# Reviewing substitutions in a minibinder against a Verrucomicrobiota response regulatory domain

The target was a response regulatory domain-containing protein from Verrucomicrobiota, possibly a single domain of it: MIQGNPTVSAPVKDAILLVDDEVPILEMYRSALSPHFEVSTASSVKDAQALLHTRSYKVVVADHMMPGGNGLSFLVRAREEYPGMARLLLTGYMKPEMMLRAVNEAAVFRYLLKPVPLADFIGAVKEAAKSVAN

The starting design was an 82-residue minibinder: MSEEEKRRAAENLVYVFYRMSGFDRKRVDELLKKGKYAEAIKEALKLVKEFSEEEKKGLYKVADAVERGEFNFLKVYRRAKQ

Predicted structure:
Amino acid sequence: MIQGNPTVSAPVKDAILLVDDEVPILEMYRSALSPHFEVSTASSVKDAQALLHTRSYKVVVADHMMPGGNGLSFLVRAREEYPGMARLLLTGYMKPEMMLRAVNEAAVFRYLLKPVPLADFIGAVKEAAKSVAN
Amino acid sequence: MSEEEKRRAAENLVYVFYRMSGFDRKRVDELLKKGKYAEAIKEALKLVKEFSEEEKKGLYKVADAVERGEFNFLKVYRRAKQ
């Protein structure tokens, strides 16, 4: 944390993008991740795509069910356009075909089935960030 | 598929099955450590109640595909499901 910015030698935090239409969920996850990461949030696929065009992220976490486009399809496209970025899918929905699409087509680093304990969520994002080549 | 890719796929499947059923991970984690990916996936899958028998048959074949390093799990699943 940089309160009043007293240090100039702090390492640059890895950038994480969180995509979920439920704003309270976004705020909870952002608050939990902000000690470790530079966190951007988007409440739609459209907003997430706009952010991806403006800067690089090491990890993206996308919720499956969102207005204007589903998160799995977004992650399949993100794999094609940003192959060096790790992808996590967050969803309360479970059918084997969707899980297998996430693993095969989106090549997600992790498929997170809601409800996800907060510690597990933070751990998964940290593992994903470490998996990205330097 | 590389060994790392096989392990990640197996770990993802096991994680999901664990979250659905809450089984004791100790045996399954030991199998993953030994590189026995198909056995680990199948052991985890036995305890999941949310999948139909048809779905489980398909996922059992996917478990074998993971260990063989075969890549198109969805195709394997669809062919195996009855």

The site centred on a target helix bearing Pro96, Glu97, Met99, Leu100, Val103 and Asn104, with Met94 just before it and a neighbouring stretch running from Phe109 to Asp120. The binder's helix 1 lay along that stretch and against Met94 and Met99, while helices 4 and 5 and nearby loops covered the target helix. Below, residues numbered 94 or higher belong to the target, and all others to the binder.

Every structure and binding outcome described here was computed, and none was measured.

## Leucine in place of Phe51

With leucine in place of Phe51, predicted binding was essentially unchanged. The phenylalanine, in a binder loop, had rested against the target's Met94 and Pro96, whereas the smaller leucine reached only Pro96. The aromatic ring therefore seemed dispensable, but the substitution brought no advantage and the starting design was retained.

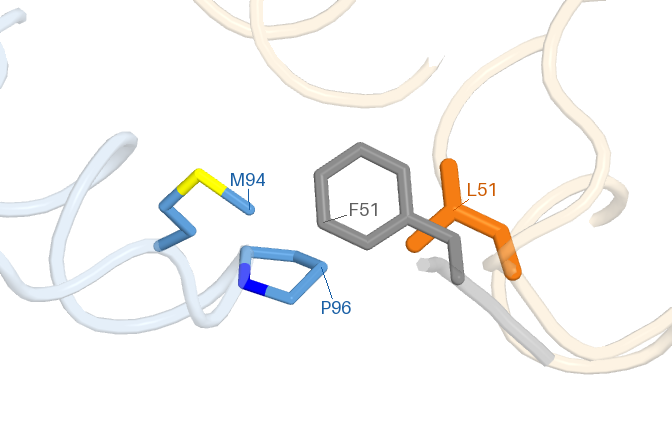
Leucine (orange) in place of the binder's Phe51 (gray), with the target's Met94 and Pro96 (blue). These views use one predicted model apiece and draw its polar contacts as dashes; the text follows the consensus of the predictions, so the two can differ.

## Isoleucine in place of Ala9

Computed binding went up with isoleucine in place of Ala9, and this mutant became the best design so far. Either side chain only grazed the target's Val103, so direct contact did not explain the gain. Elsewhere on helix 1, Arg8 took over from Asn12 in hydrogen bonding to the Phe109 backbone, and Tyr15 left Leu112 to form a hydrogen bond with Asp120. The bulkier residue may have changed how the helix settled on the target.

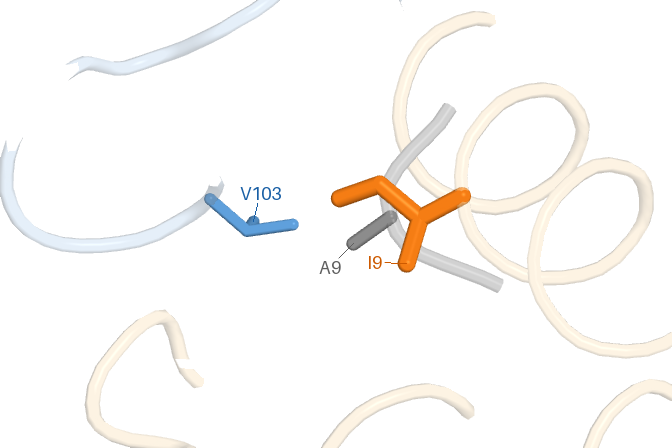
Isoleucine in place of Ala9, shown with the target's Val103.

## Leucine in place of Phe51 and isoleucine in place of Lys81

The modelled interface improved when leucine in place of Phe51 was combined with isoleucine in place of Lys81. Leu51 again held Pro96 and gave up Met94, and neither residue at position 81, on helix 5, made lasting contact with the target. The contacts thus offered no explanation. Leu51 had been neutral alone, but that was before Ile9 was present, so neither substitution could be given the credit. Both joined Ile9 in the best design so far, the parent of the mutants that follow.

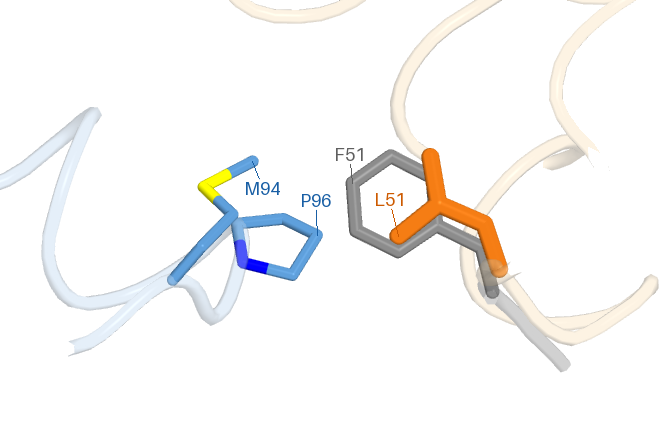
Leucine in place of Phe51, shown with the target's Met94 and Pro96.

## Asparagine in place of Phe71

Asparagine in place of Phe71 made predicted binding weaker. From its loop, the phenylalanine had covered the target's Val103 and Asn104, but the asparagine merely brushed Asn104. A small polar amide is a poor cover for an exposed valine, and the lost nonpolar contact was the likely cost. The substitution was dropped.

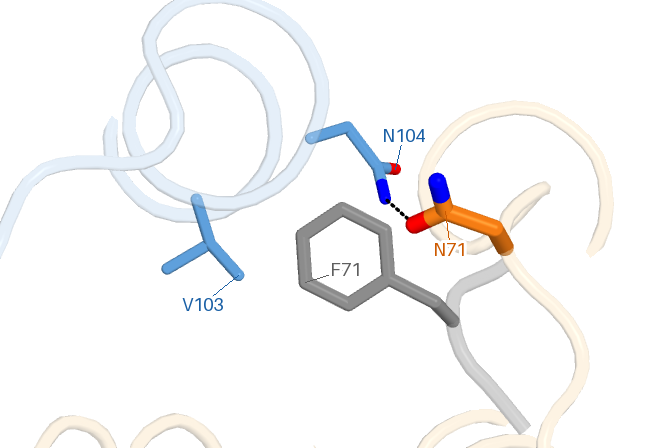
Asparagine in place of Phe71, shown with the target's Val103 and Asn104.

## Histidine in place of Asn72

Computed binding went down with histidine in place of Asn72, so the asparagine stayed. Both residues made only glancing contact with the target's Asn104. However, the adjacent Phe71 came away from Val103 and Asn104, and Asn12 lost its hydrogen bond to the Tyr111 backbone while forming others. Asparagine often supports tight turns, and here it may have helped shape the loop that presented Phe71.

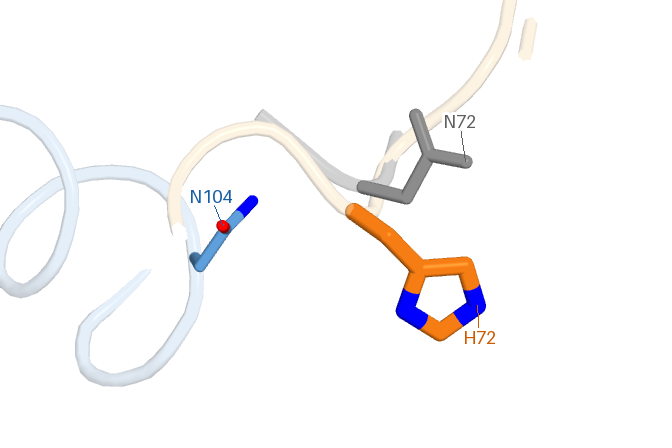
Histidine in place of Asn72, shown with the target's Asn104.

## Lysine in place of Arg19 and glutamate in place of Leu74

A mutant with lysine in place of Arg19 and glutamate in place of Leu74 had much weaker predicted binding and was set aside. On helix 1, Arg19 had hydrogen bonded to the Pro115 backbone and lain against Pro117, while the lysine formed a salt bridge with Asp120 instead.

On helix 5, Leu74 had nestled among Glu97, Leu100 and Arg101, with its backbone hydrogen bonded to Asn104. Glutamate kept only the Glu97 contact and brought a negative charge close to Glu105. That looked unfavourable, although this mutant alone could not divide the loss between the substitutions.

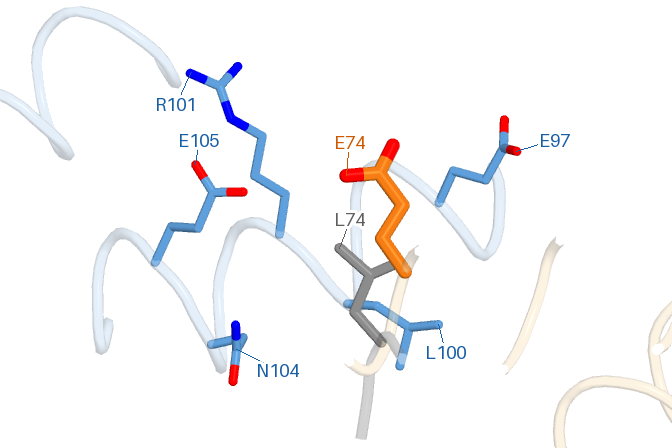
Glutamate in place of Leu74, shown with the target's Glu97, Leu100, Arg101, Asn104 and Glu105.

## Phenylalanine in place of Leu74

The modelled interface deteriorated sharply with phenylalanine in place of Leu74, and leucine was kept. The ring still touched Glu97 and Arg101, but the contact with Leu100 and the backbone hydrogen bond to Asn104 were gone. Being hydrophobic was apparently not enough: a broad, rigid ring may have kept the start of helix 5 from seating closely.

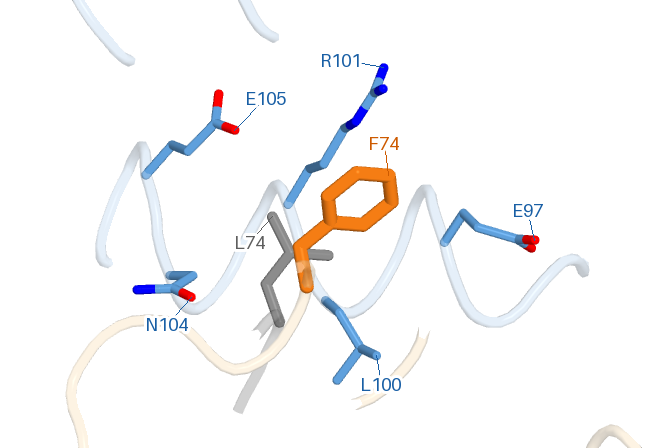
Phenylalanine in place of Leu74, shown with the target's Glu97, Leu100, Arg101, Asn104 and Glu105.

## Tyrosine in place of Val16

Putting tyrosine in place of Val16 weakened predicted binding, and it was not carried forward. Valine, on helix 1, had sat against the target's Met94 and Met99. Tyrosine kept those partners, reached Pro96 and Tyr111, and hydrogen bonded to the Met94 backbone. Meanwhile, the hydrogen bonds from Arg8 to Phe109 and from Tyr15 to Asp120 disappeared. The large ring may have won its local contacts by displacing the rest of the helix.

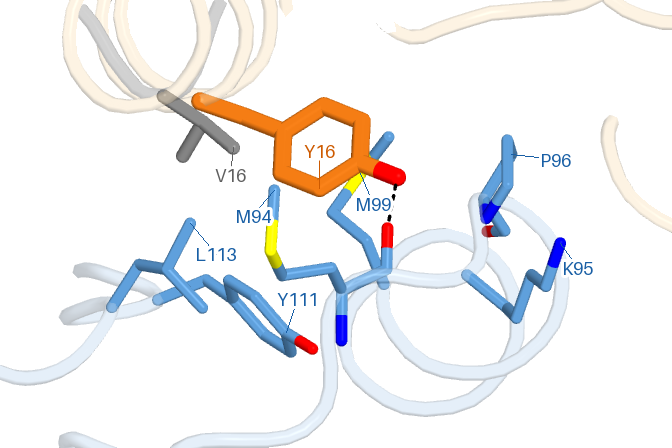
Tyrosine in place of Val16, shown with the target's Met94, Pro96, Met99 and Tyr111.

## Glycine in place of Glu55

With glycine in place of Glu55, computed binding went down steeply, and the mutant was discarded. The glutamate had leaned on the target's Pro96 without forming a salt bridge, and glycine left no side chain to do so. Glycine also tends to destabilize helices, so a looser helix 4 may have added to the loss. The hydrogen bonds of Arg8 and Tyr15 were again missing.

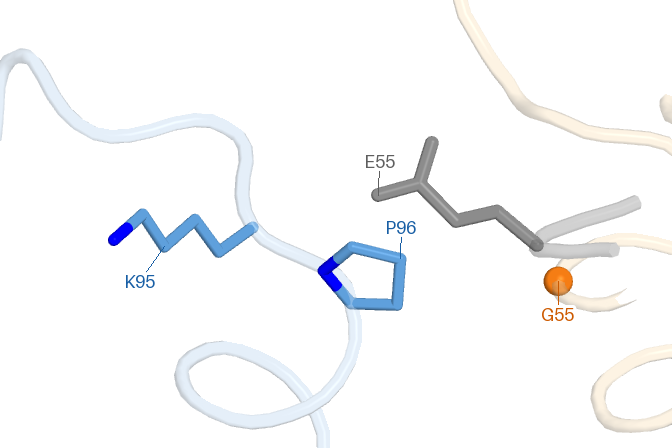
Glycine in place of Glu55, shown with the target's Lys95 and Pro96.

## Histidine in place of Asn12

Histidine in place of Asn12 caused the modelled interface to deteriorate. Asparagine had lain against the target's Arg110 and hydrogen bonded to the Tyr111 backbone. Histidine preserved both interactions and added packing against Tyr111, but Arg8 and Tyr15 lost their hydrogen bonds. A ring may have been too bulky where helix 1 approached the target strand, and asparagine was retained.

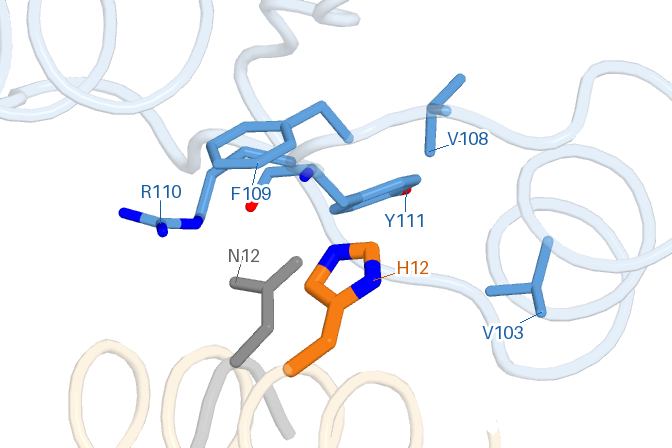
Histidine in place of Asn12, shown with the target's Phe109, Arg110 and Tyr111.

## Valine in place of Met20 and tryptophan in place of Leu59

Predicted binding was far weaker for valine in place of Met20 together with tryptophan in place of Leu59. The shorter valine, on helix 1, scarcely reached Met94, which methionine had contacted well. On helix 4, tryptophan extended leucine's contact with Pro96 to Met99 and Leu100. A gap at position 20, crowding at position 59, or both could have been responsible. Neither substitution was adopted.

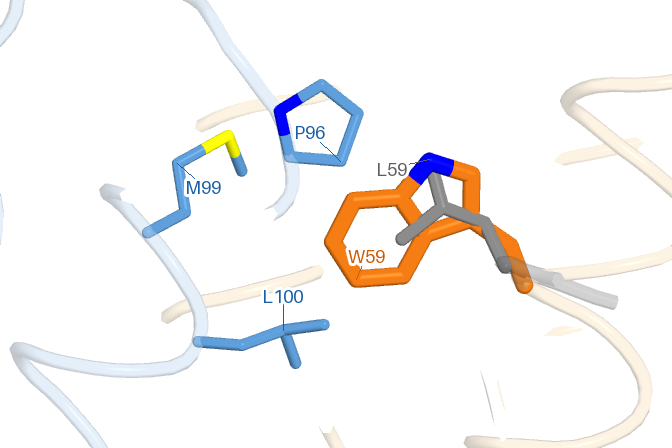
Tryptophan in place of Leu59, shown with the target's Pro96, Met99 and Leu100.

## Glutamate in place of Leu74

On its own, glutamate in place of Leu74 sent computed binding down a long way and was not kept. As before, it lost Leu100, Arg101 and the backbone hydrogen bond to Asn104, and it sat near the like charge of Glu105. This substitution was thus sufficient for a large loss, probably through both poorer packing and repulsion. The separate effect of lysine at position 19 remained unknown.

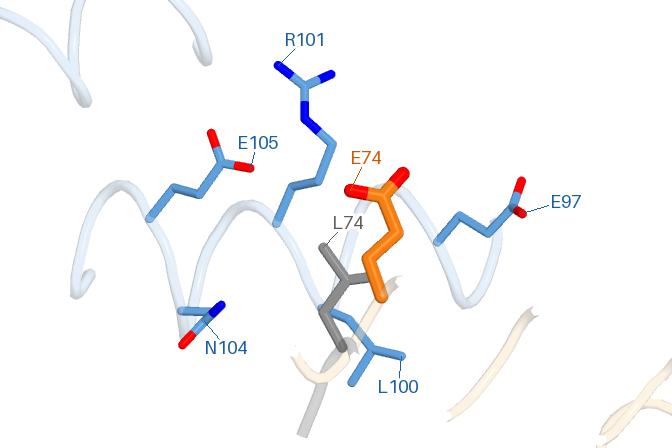
Glutamate in place of Leu74, shown with the target's Glu97, Leu100, Arg101, Asn104 and Glu105.

## Glutamine in place of Arg8 and leucine in place of Phe73

The modelled interface deteriorated with glutamine in place of Arg8 and leucine in place of Phe73, and the pair was dropped. Glutamine maintained the hydrogen bond to the Phe109 backbone but no longer packed against that residue. On helix 5, leucine kept the backbone hydrogen bond to Asn104 but lost the ring's contact with Val103 and Asn104, as did the nearby Phe71. Hydrogen bonds seemed insufficient without the surrounding packing, though the two effects could not be separated.

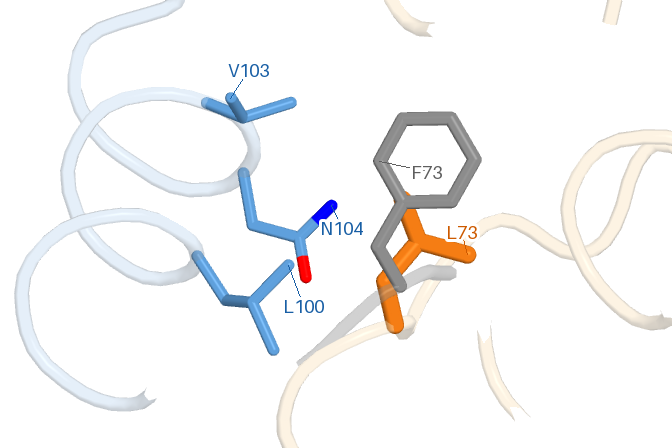
Leucine in place of Phe73, shown with the target's Leu100, Val103 and Asn104.

## Isoleucine in place of Leu74

Isoleucine in place of Leu74 gave weaker predicted binding, so leucine stayed. The isomer retained Leu100, Arg101 and the backbone hydrogen bond, but exchanged contact with Glu97 for contact with Asn104 and Glu105. Branching nearer the backbone presumably placed its bulk less suitably along the target helix.

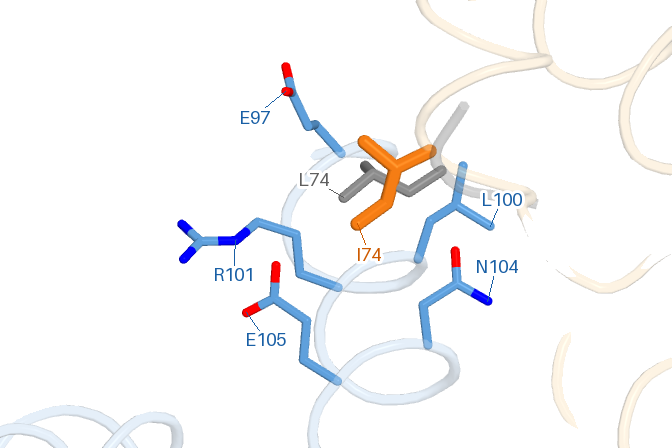
Isoleucine in place of Leu74, shown with the target's Glu97, Leu100, Arg101, Asn104 and Glu105.

## Methionine in place of Leu74

Computed binding went down with methionine in place of Leu74, which was likewise not adopted. It reproduced all of leucine's contacts, so these did not explain the result, although Phe71 slipped off Val103 and Asn104 and Arg8 lost its hydrogen bond. Taken together, the variants suggested a position sensitive to exact shape. Isoleucine and methionine, which preserved the Leu100 contact and the Asn104 hydrogen bond, cost less than phenylalanine and glutamate, which did not.

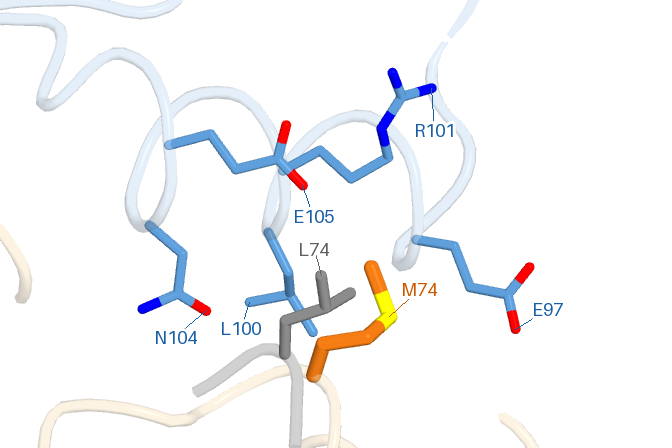
Methionine in place of Leu74, shown with the target's Glu97, Leu100, Arg101, Asn104 and Glu105.

## Tryptophan in place of Asn12

Tryptophan in place of Asn12 left predicted binding much weaker and was discarded. It kept the hydrogen bond to the Tyr111 backbone but moved from Arg110 onto Met99, Val103 and Tyr111, and Arg8 lost its hydrogen bond to Phe109. The larger ring fared worse than histidine had, consistent with limited room beside the target strand.

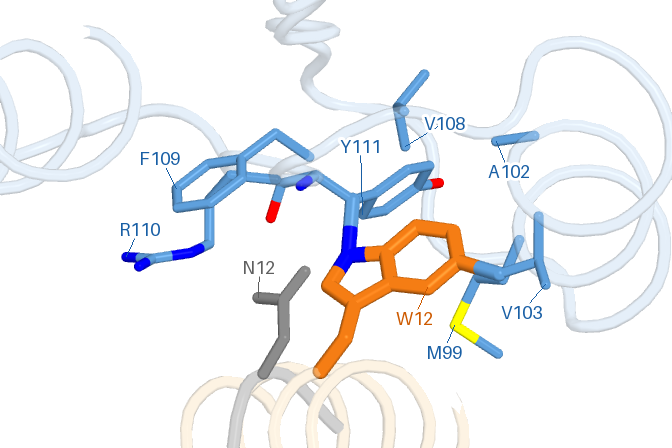
Tryptophan in place of Asn12, shown with the target's Met99, Val103, Phe109, Arg110 and Tyr111.

## The resulting design

The best design overall carried isoleucine in place of Ala9, leucine in place of Phe51 and isoleucine in place of Lys81. Its predicted binding was far stronger than that of the starting design, and its interface was modelled with confidence.

Its sequence was: MSEEEKRRIAENLVYVFYRMSGFDRKRVDELLKKGKYAEAIKEALKLVKELSEEEKKGLYKVADAVERGEFNFLKVYRRAIQ

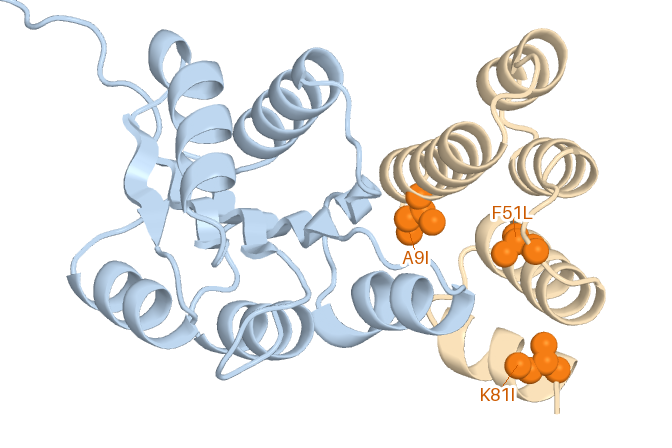
The whole final complex, with the target in pale blue, the binder in pale orange and the side chains that differ from the start as orange spheres.

## What this target wants from a binder

Along the target helix, the predictions favoured close nonpolar packing. Leucine was preferred to every alternative tried at binder position 74, where it met Glu97, Leu100 and Arg101 and its backbone bonded to Asn104. Phenylalanine was favoured at position 71 over Val103 and Asn104, and, less certainly, at position 73, with asparagine between them. Pro96 was enclosed by Leu51, Glu55, Leu59 and Tyr77. Tyr77, Val62 against Leu100 and the salt bridge from Arg78 to Glu97 were part of the modelled interface but went untested.

On helix 1, the predictions favoured compact residues facing the target: asparagine at position 12 for the Tyr111 backbone, and valine at position 16 for Met94 and Met99, flanked by Leu13 and Met20. Arg8, Tyr15 and Arg19 supplied hydrogen bonds to Phe109, Asp120 and Pro115. The gains came from substitutions that added no firm contact of their own, so the edge of the interface also appeared to matter.

The predictions disfavoured rings at positions 12, 16 and 74, a negative charge at position 74 near Glu105, a small polar residue at position 71 and glycine at position 55. Larger side chains repeatedly touched more of the target while computed binding went down, so the models favoured a side chain that fitted its space and left neighbouring contacts intact.